Substitutions in a minibinder against Bursaphelenchus POP5

A strand-borne aspartate stands out among the largely hydrophobic, mostly helical residues of the site studied here on ribonuclease P/MRP protein subunit POP5 from Bursaphelenchus. All structures and binding effects below, however plausible, are computed rather than measured.

Target sequence: MVKVKHRYLLAEVIYDDPMTRNTATDLDIRNAIMNKVGMLHGDLGHASTQSSLQVKVCDSIFSVVVLRVASDALNYVSSSIPFVVSVGNSDAILRVLFQGSSMRTVEKKLIDFNLKLFYAKLQRKPHGDESNALRTAIARVTGSNVSHIKL

Starting binder sequence: SEREEALEKRYDKAAKSFLKKFRSYGFSKKRSKQLAYIRLLYEFLDEIDDDATQKILLRVADRARKQ

This is the structural model for those sequences.
């Protein structure tokens, strides 16, 4: 039996209307991608992708999804994602943040993504003593050295 | 104070909710705690208006990390 290798995509869901944030379901994400696979790659591309494409995570907290797909169908998915312009009933796009070989690497990248979001937000509140305490706390949790992150 | 108690309960409830959500995705316990910690701080950063509120938030976040 030949082992099926899988690839993982971490993508941000970016909504046109902030009021519709957190509305996408995993089924909505899957259907949006599969519709574009069918449009761009025909019935063969659609069939090849349909059996392996899974939405492993559909997270409203960070507005991200994690997709799992067989390696031999990855190109159908990755080439189709840029053409997604709606998810469910909402205007939205998908921005791929990371492609990897395991959920463990996705977990690490999700932490990195959330750190970037936090530091961007923190930079809008630049108070030396308070900012340093928060940076120190985050570094302790993530094992990151905040001294090389300029703010 | 009643205000500080209410804030701590609110942050604790949120931290537990975030942790449960990340665990439900199949993320490891360690990574789920890290994500919940970051998310708790991210969500409430704009509400920090004094040292007392910041200390409460960090205390709750540290508790969530250690669980």
């Amino acid at each position: 039996m030949v082992k099926v290798k899988h690839r993982y995509l971490l993508a941000e869901v970016i909504y046109d209307d902030p009021m519709t944030r957190n509305t996408a379901t995993d089924l909505d994400i899957r259907n949006a991608i599969m519709n574009k696979v069918g449009m761009l790659h025909g019935d063969l591309g659609h069939a090849s992708t349909q059996s392996s494409l899974q939405v492993k995570v559909c997270d409203s907290i960070f507005s991200v999804v994690v997709l799992r797909v067989a390696s031999d169908a990855l190109n159908y998915v990755s080439s189709s994602i840029p053409f997604v312009v709606s998810v469910g009933n909402s205007d939205a796009i998908l921005r791929v943040l990371f492609q990897g070989s395991s959920m463990r690497t996705v977990e690490k990248k999700l932490i990195d993504f959330n750190l970037k979001l936090f530091y961007a937000k923190l930079q809008r509140k630049p108070h030396g003593d308070e900012s340093n305490a928060l940076r120190t706390a985050i570094a302790r949790v993530t094992g990151s050295n905040v001294s090389h992150i300029k703010l | 104070s009643e205000r500080e108690e209410a804030l701590e309960k609110r942050y604790d409830k949120a931290a537990k909710s975030f942790l449960k959500k990340f665990r439900s995705y199949g993320f490891s316990k360690k990574r789920s705690k890290q994500l919940a910690y970051i998310r708790l701080l991210y969500e409430f950063l704009d509400e920090i208006d004094d040292d007392a509120t910041q200390k409460i938030l960090l205390r709750v976040a540290d508790r969530a990390r250690k669980q």

The 67-residue binder has three helices. Helix 1 lies near target Asp59, helix 2 runs along target Ile111, Phe118 and Lys121, and helix 3 reaches target Leu134 and Val141. Each variant is made from and compared with the current lead, initially the starting design.

1. R31T replaces a helix 2 arginine that lies against target Glu107, Lys108 and Ile111. With R31T, the binder is expected to bind more tightly. Thr31 still touches target Glu107 and Ile111 and now hydrogen-bonds to the glutamate. That bond, and the removal of a positive charge beside target Lys108, probably explain the gain. This variant becomes the current lead.

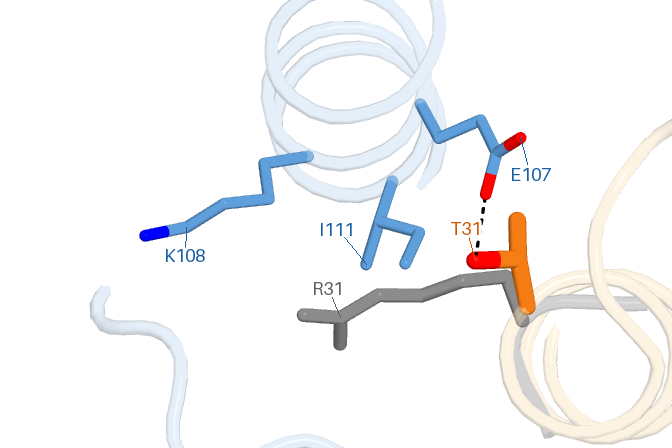
R31T with target Glu107, Lys108 and Ile111, showing the old side chain in gray, the new one in orange and target residues in blue. Here and below, any dashes link polar atoms that lie close in one sampled model; the description keeps to bonds found in a majority of the models.

2. D50S alters a loop aspartate that has no stable contact with the target. The mutant looks neutral in the prediction and is not kept. Ser50 makes no lasting contact either, which likely explains the indifference.

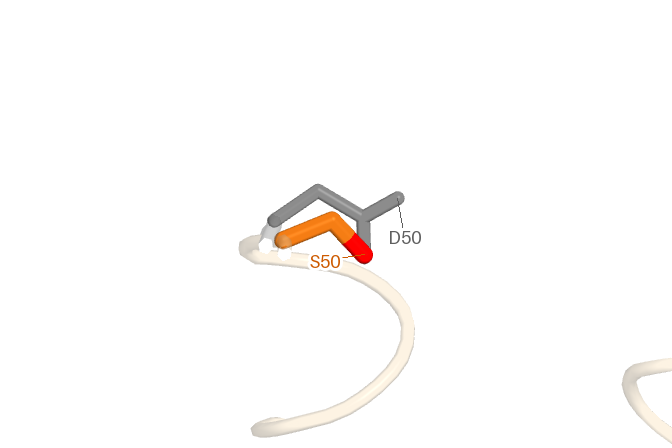
D50S, with no target residue near enough to draw.

3. L35K changes a helix 2 leucine nestled against target Leu110, Ile111 and Asn114. The predicted result is much poorer binding, and the variant is dropped. No reliable bound arrangement emerges, plausibly because lysine would have to bury its charge against a mostly nonpolar patch.

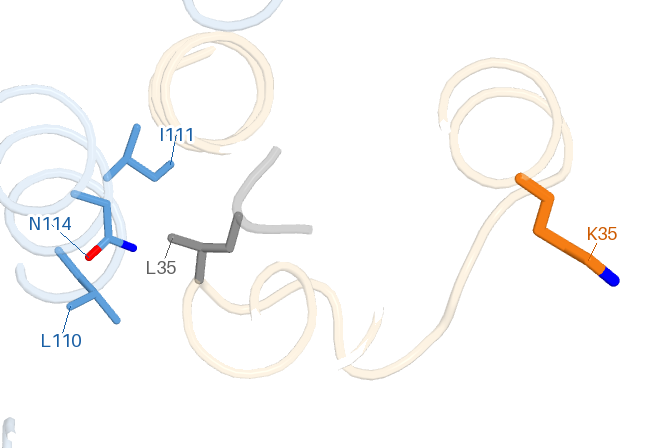
L35K laid onto the earlier design's pose, with target Leu110, Ile111 and Asn114.

4. Q34G/R39M/Y42V alters helix 2. Gln34 touches target Ile111 and Val141, Arg39 meets target Ile61 and Phe62, and Tyr42 spans target Phe62, Leu117, Phe118 and Lys121. These substitutions leave a far weaker predicted binder, which is discarded. It cannot be placed on the target with confidence. Lost hydrogen bonds, lost aromatic bulk and a helix-loosening glycine could all contribute.

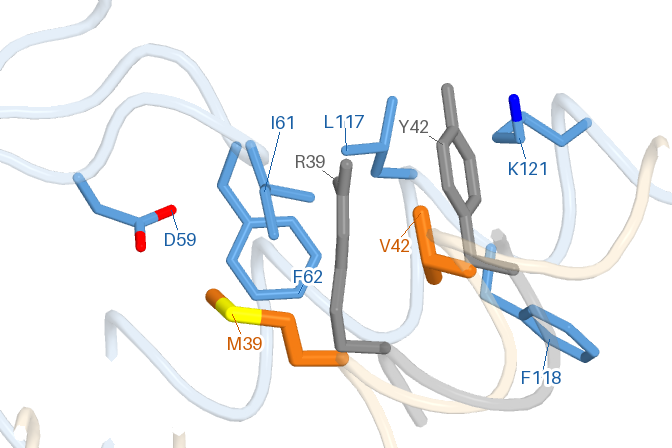
Y42V and R39M with target Asp59, Ile61, Phe62, Leu117, Phe118 and Lys121.

5. Y25I/S28K/L45Q changes helix 1, the following loop and helix 2. Tyr25 touches target Val57 and hydrogen-bonds to target Asp59, Ser28 hydrogen-bonds to target Glu107, and Leu45 contacts target Lys121, Leu122 and Lys125. With this set, the binder is expected to bind far less tightly, so the current lead stands. Those hydrogen bonds disappear, Lys28 approaches the like-charged target Arg104, and Gln45 trades target Leu122 for Phe118. Any of these may be costly, and new salt bridges elsewhere apparently fail to compensate.

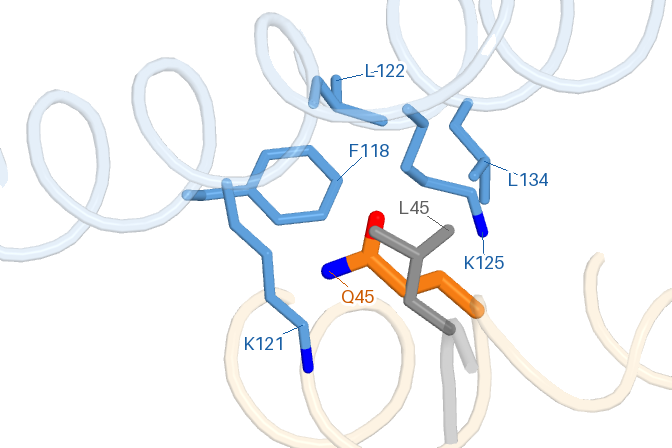
L45Q with target Phe118, Lys121, Leu122, Lys125 and Leu134.

6. L35F puts an aromatic ring where the binder's leucine meets target Leu110, Ile111 and Asn114. As modelled, the mutant is a step backward and is set aside. Phe35 keeps the same neighbors and helix 1 gains polar contacts, but binder Ser28 loses its hydrogen bonds to target Glu107. The larger ring may shift the nearby loop.

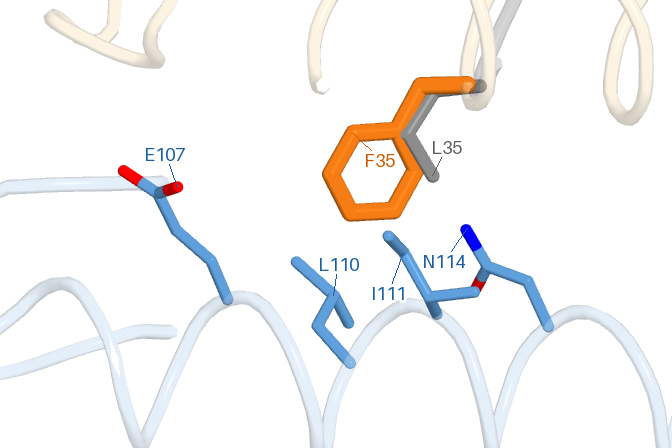
L35F with target Glu107, Leu110, Ile111 and Asn114.

7. A6K/Y37F/Q54K places a substitution in each helix. Ala6 has no regular partner, Tyr37 rests on target Ile138 and Val141, and Gln54 touches target Leu134. On balance, predicted binding is unaffected, and the set is not kept. Lys6 stays uninvolved, Phe37 keeps the tyrosine's contacts and adds target Ala137, and Lys54 moves to target Glu130. The tyrosine hydroxyl seems dispensable in this combination.

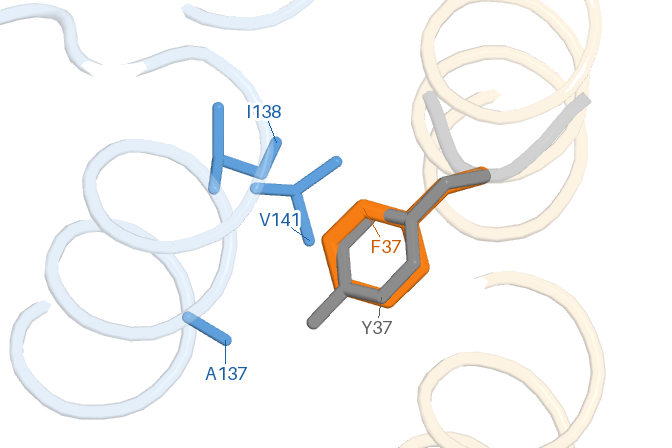
Y37F with target Ala137, Ile138 and Val141.

8. L35K/E43L/D46Y falls within helix 2. Leu35 sits against target Leu110, Ile111 and Asn114, while Glu43 grazes target Lys121 and Asp46 forms a salt bridge with it. Swapping these in yields a much weaker predicted binder, which is dropped. No dependable complex is obtained. L35K alone has a similar effect, so the other substitutions cannot be judged.

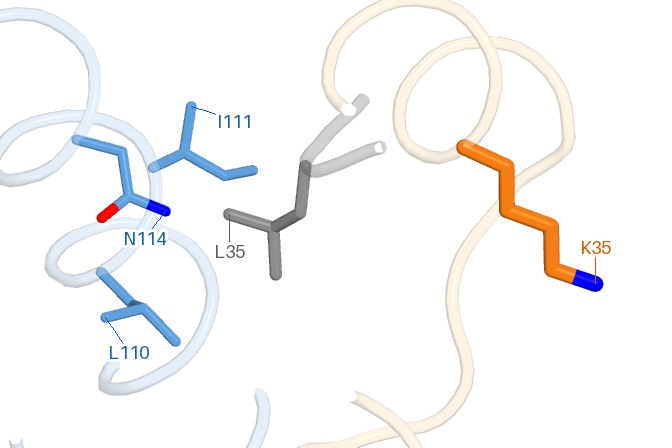
L35K superimposed on the earlier design's pose, beside target Leu110, Ile111 and Asn114.

9. F27I replaces a loop phenylalanine that contacts target Val57, Met103, Glu107 and Leu110. With F27I, tighter binding is expected, and the variant becomes the current lead. Ile27 retains only target Val57 and Glu107, while binder Tyr25 gains a hydrogen bond to the backbone of target Cys58. The smaller side chain may let helix 1 settle against the strand, although its own contacts do not explain the gain.

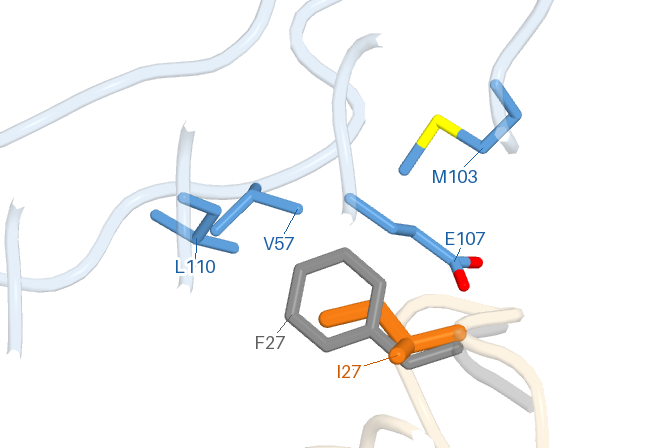
F27I with target Val57, Met103, Glu107 and Leu110.

10. R39K/L41A/D51P affects helices 2 and 3. Arg39 now forms a salt bridge with target Asp59 beside Ile61 and Phe62, Leu41 touches target Phe118 and Ile138, and Asp51 has no settled partner. The mutant looks like a large predicted setback and is rejected. Lys39 keeps the arginine's partners and Pro51 brushes target Glu130, but Ala41 no longer reaches target Ile138. Thinner hydrophobic packing is a plausible cause, though the lysine may contribute.

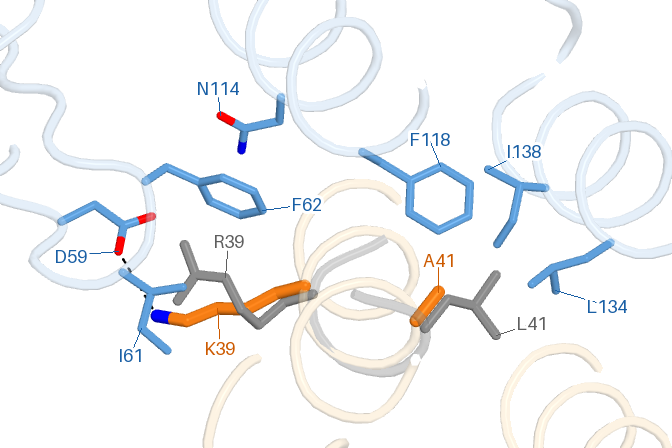
R39K and L41A with target Asp59, Ile61, Phe62, Asn114, Phe118, Leu134 and Ile138.

11. D50S recurs on the current lead, whose loop aspartate still lacks a lasting target contact. The net prediction is unchanged binding, and the aspartate stays. Some contacts shift elsewhere, but Ser50 remains unengaged.

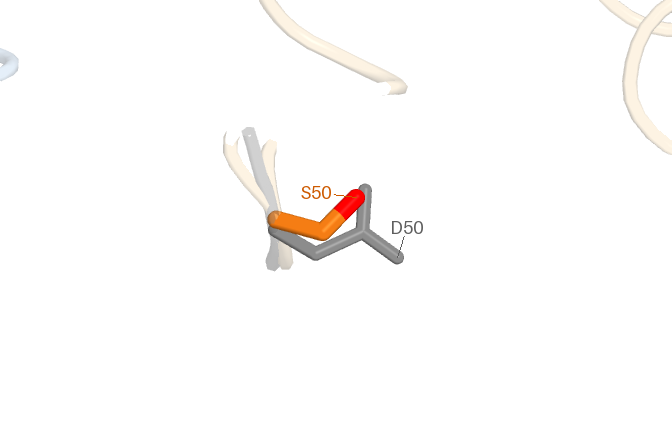
D50S, with no target residue within drawing distance.

12. R39V removes the helix 2 arginine that pairs with target Asp59 and leans on target Ile61 and Phe62. With valine swapped in, the binder ends up weaker in the prediction and is not retained. Val39 preserves the hydrophobic contacts but cannot form the salt bridge, and binder Ser28 loses its bonds to target Glu107. Both losses may matter.

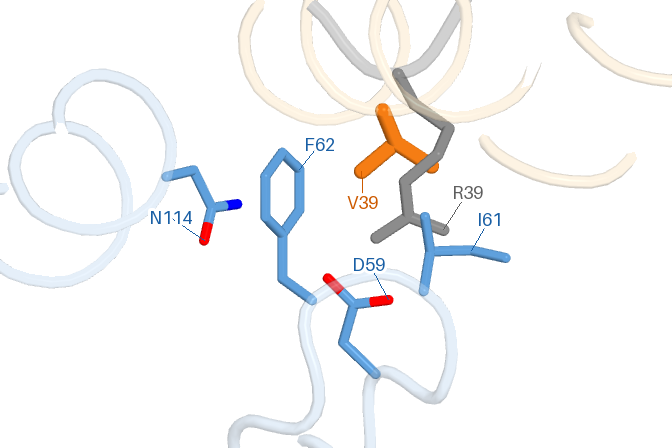
R39V with target Asp59, Ile61, Phe62 and Asn114.

13. R39K alone changes the same arginine beside target Asp59, Ile61 and Phe62. With lysine, the binder is expected to bind less tightly, and the current lead stands. Lys39 keeps the salt bridge and the packing, so its contacts do not explain the decline. Elsewhere, binder Ile27 leaves target Val57 and binder Tyr37 loses a hydrogen bond to the backbone of target Ala137, perhaps reflecting a small shift in fit.

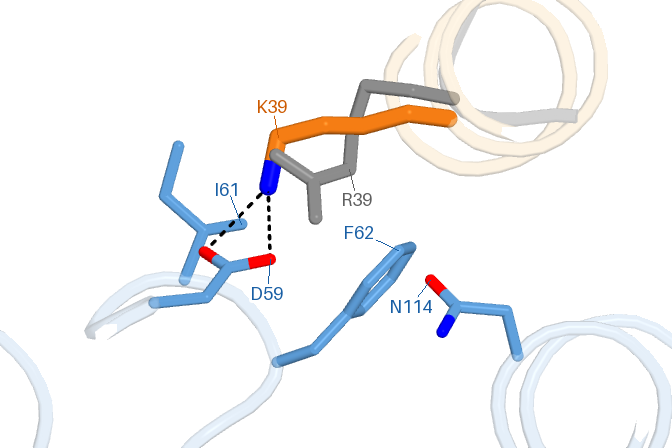
R39K with target Asp59, Ile61, Phe62 and Asn114.

14. Q34N shortens a helix 2 glutamine lying against target Ile111. The mutant looks equivalent in predicted binding and is not adopted. Asn34 touches target Val141 instead, and binder Ile38 picks up target Ile138, suggesting an even exchange.

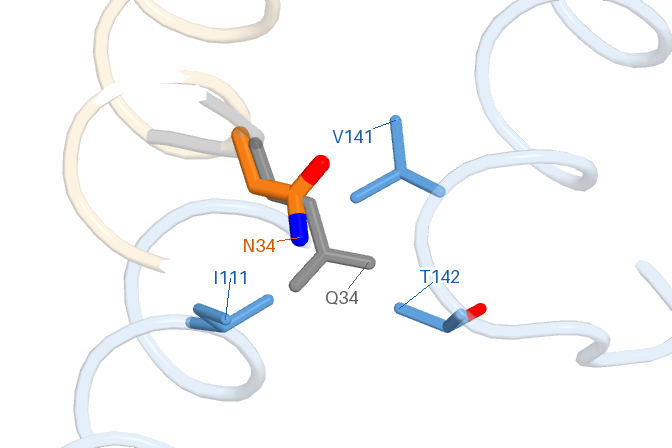
Q34N with target Ile111, Val141 and Thr142.

15. D51P replaces an aspartate at the start of helix 3 that has no persistent target contact. Overall, computed binding is unaffected, and the substitution is not kept. Pro51 also lacks a partner, and proline is often tolerated in a helix's first turn. This points toward R39K/L41A as the source of the loss in variant 10.

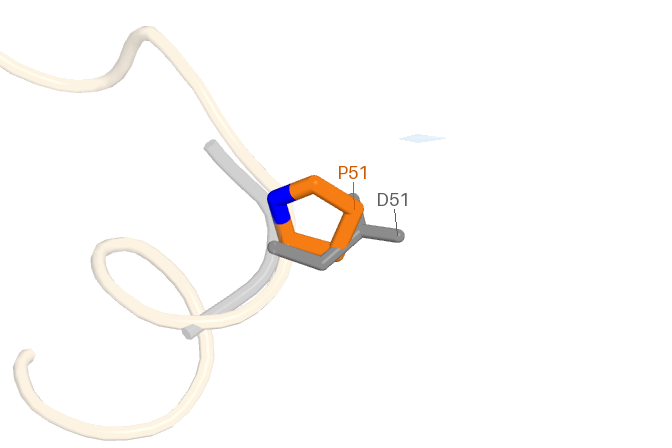
D51P, with no target residue close enough to show.

16. F22Y/Y37V/R39K spans helices 1 and 2. Phe22 has no stable contact in the current lead, Tyr37 engages target Ala137, Ile138 and Val141, and Arg39 meets target Asp59, Ile61 and Phe62. Swapping in this set gives a stronger predicted binder, which becomes the current lead. Tyr22 hydrogen-bonds to target Asp59, Lys39 maintains the salt bridge and packing, and Val37 touches only target Val141. The added bond is an attractive explanation, but neither F22Y nor Y37V is tested alone. Since R39K by itself is unfavorable, its companions presumably outweigh or alter its effect.

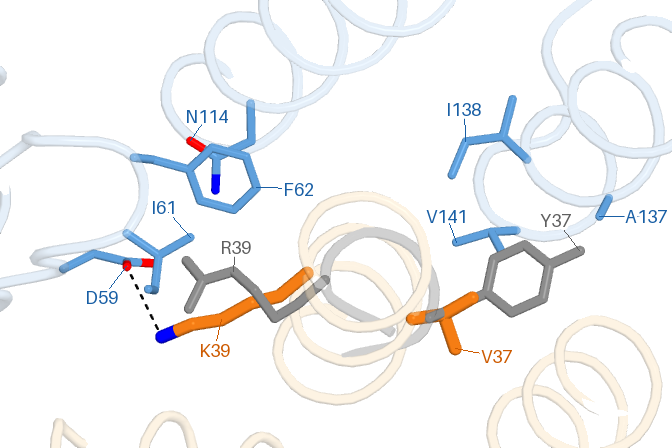
R39K and Y37V with target Asp59, Ile61, Phe62, Asn114, Ala137, Ile138 and Val141.

17. S28G replaces a loop serine that hydrogen-bonds to target Glu107 through both backbone and side chain. With S28G, the binder is expected to bind just as tightly, and serine stays. Gly28 preserves the backbone bond, suggesting that the hydroxyl adds little.

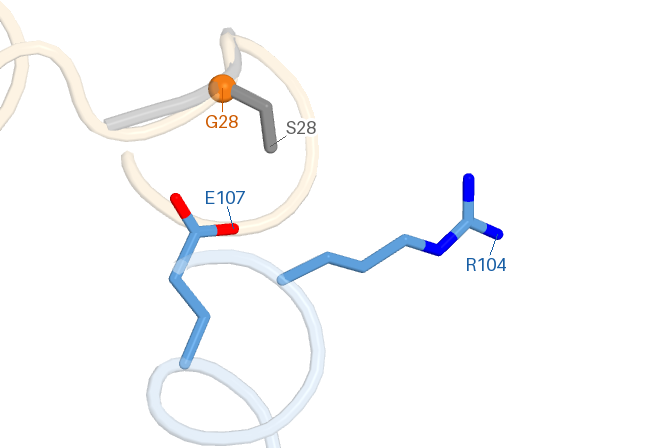
S28G with target Arg104 and Glu107.

18. D51P is applied to the updated lead, where this helix 3 aspartate still has no regular partner. The mutant again looks neutral in the prediction and is not carried forward. Pro51 remains unengaged, while helix 2 gains contacts with target Thr142 and loses some with target Val141 and Ile138, changes that may cancel.

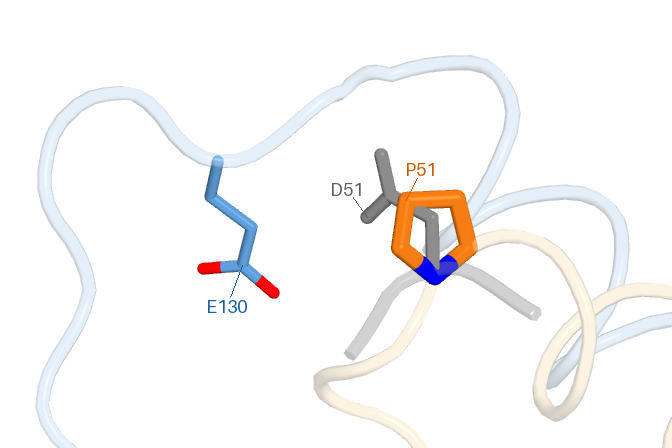
D51P with target Glu130.

19. Y11F/D50S/D51P alters positions in helix 1, the second loop and helix 3, none in sustained contact with the target. The predicted result is unchanged binding, and the current lead stands. The new residues likewise stay off the interface, and an added salt bridge from binder Asp46 to target Lys125 brings no evident benefit.

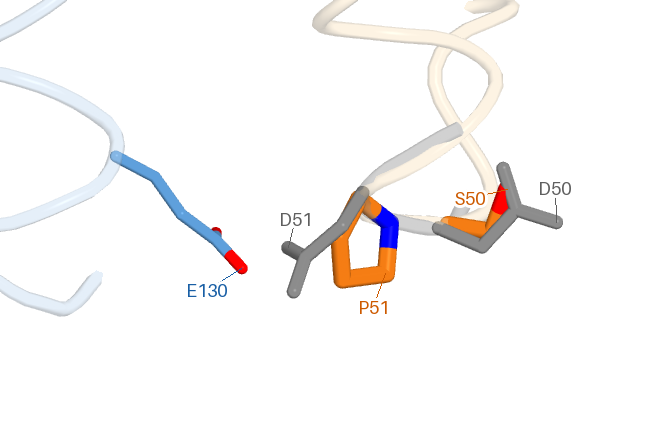
D51P and D50S with target Glu130.

The best design overall is variant 16, carrying F22Y/F27I/R31T/Y37V/R39K. It is predicted to bind far better than the starting design, and its interface is modelled with confidence.

Final binder sequence: SEREEALEKRYDKAAKSFLKKYRSYGISKKTSKQLAVIKLLYEFLDEIDDDATQKILLRVADRARKQ

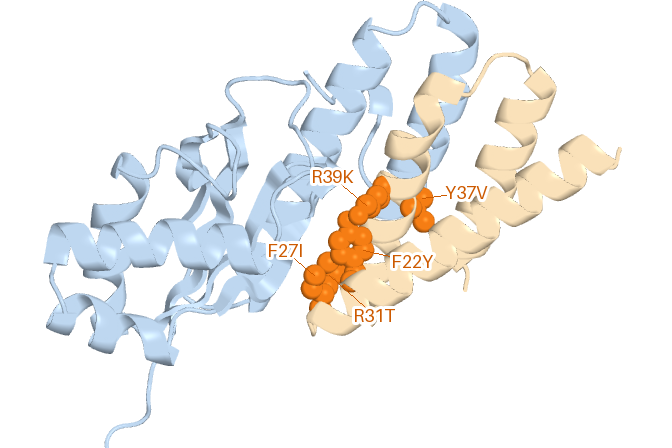
The final complex, with the target in pale blue, the binder in pale orange and side chains that differ from the start as orange spheres.

The predictions favor a hydrophobic face on binder helix 2, where Leu35, Ile38, Leu41, Tyr42 and Leu45 cover the target surface around Leu110, Ile111, Phe118, Leu122 and Ile138. The evidence is clearest at binder position 35, where leucine outperforms both lysine and phenylalanine. Support for keeping Leu41, Tyr42 and Leu45 comes only from combined substitutions, and Ile38 is untested.

Around this face, the predictions favor polar partners for the target's acidic residues. Target Glu107 suits threonine at binder position 31 and a backbone hydrogen bond from position 28, with isoleucine preferred to phenylalanine at 27. Target Asp59 suits a long, positive side chain at binder position 39: arginine in the direct comparison, or lysine when accompanied by Tyr22 and Val37. Substitutions at binder positions 50 and 51 offer no predicted gain. The changes to avoid are charge or extra bulk at binder position 35 and, more tentatively, trimming the central hydrophobic residues or placing positive charge near target Arg104 and Lys108.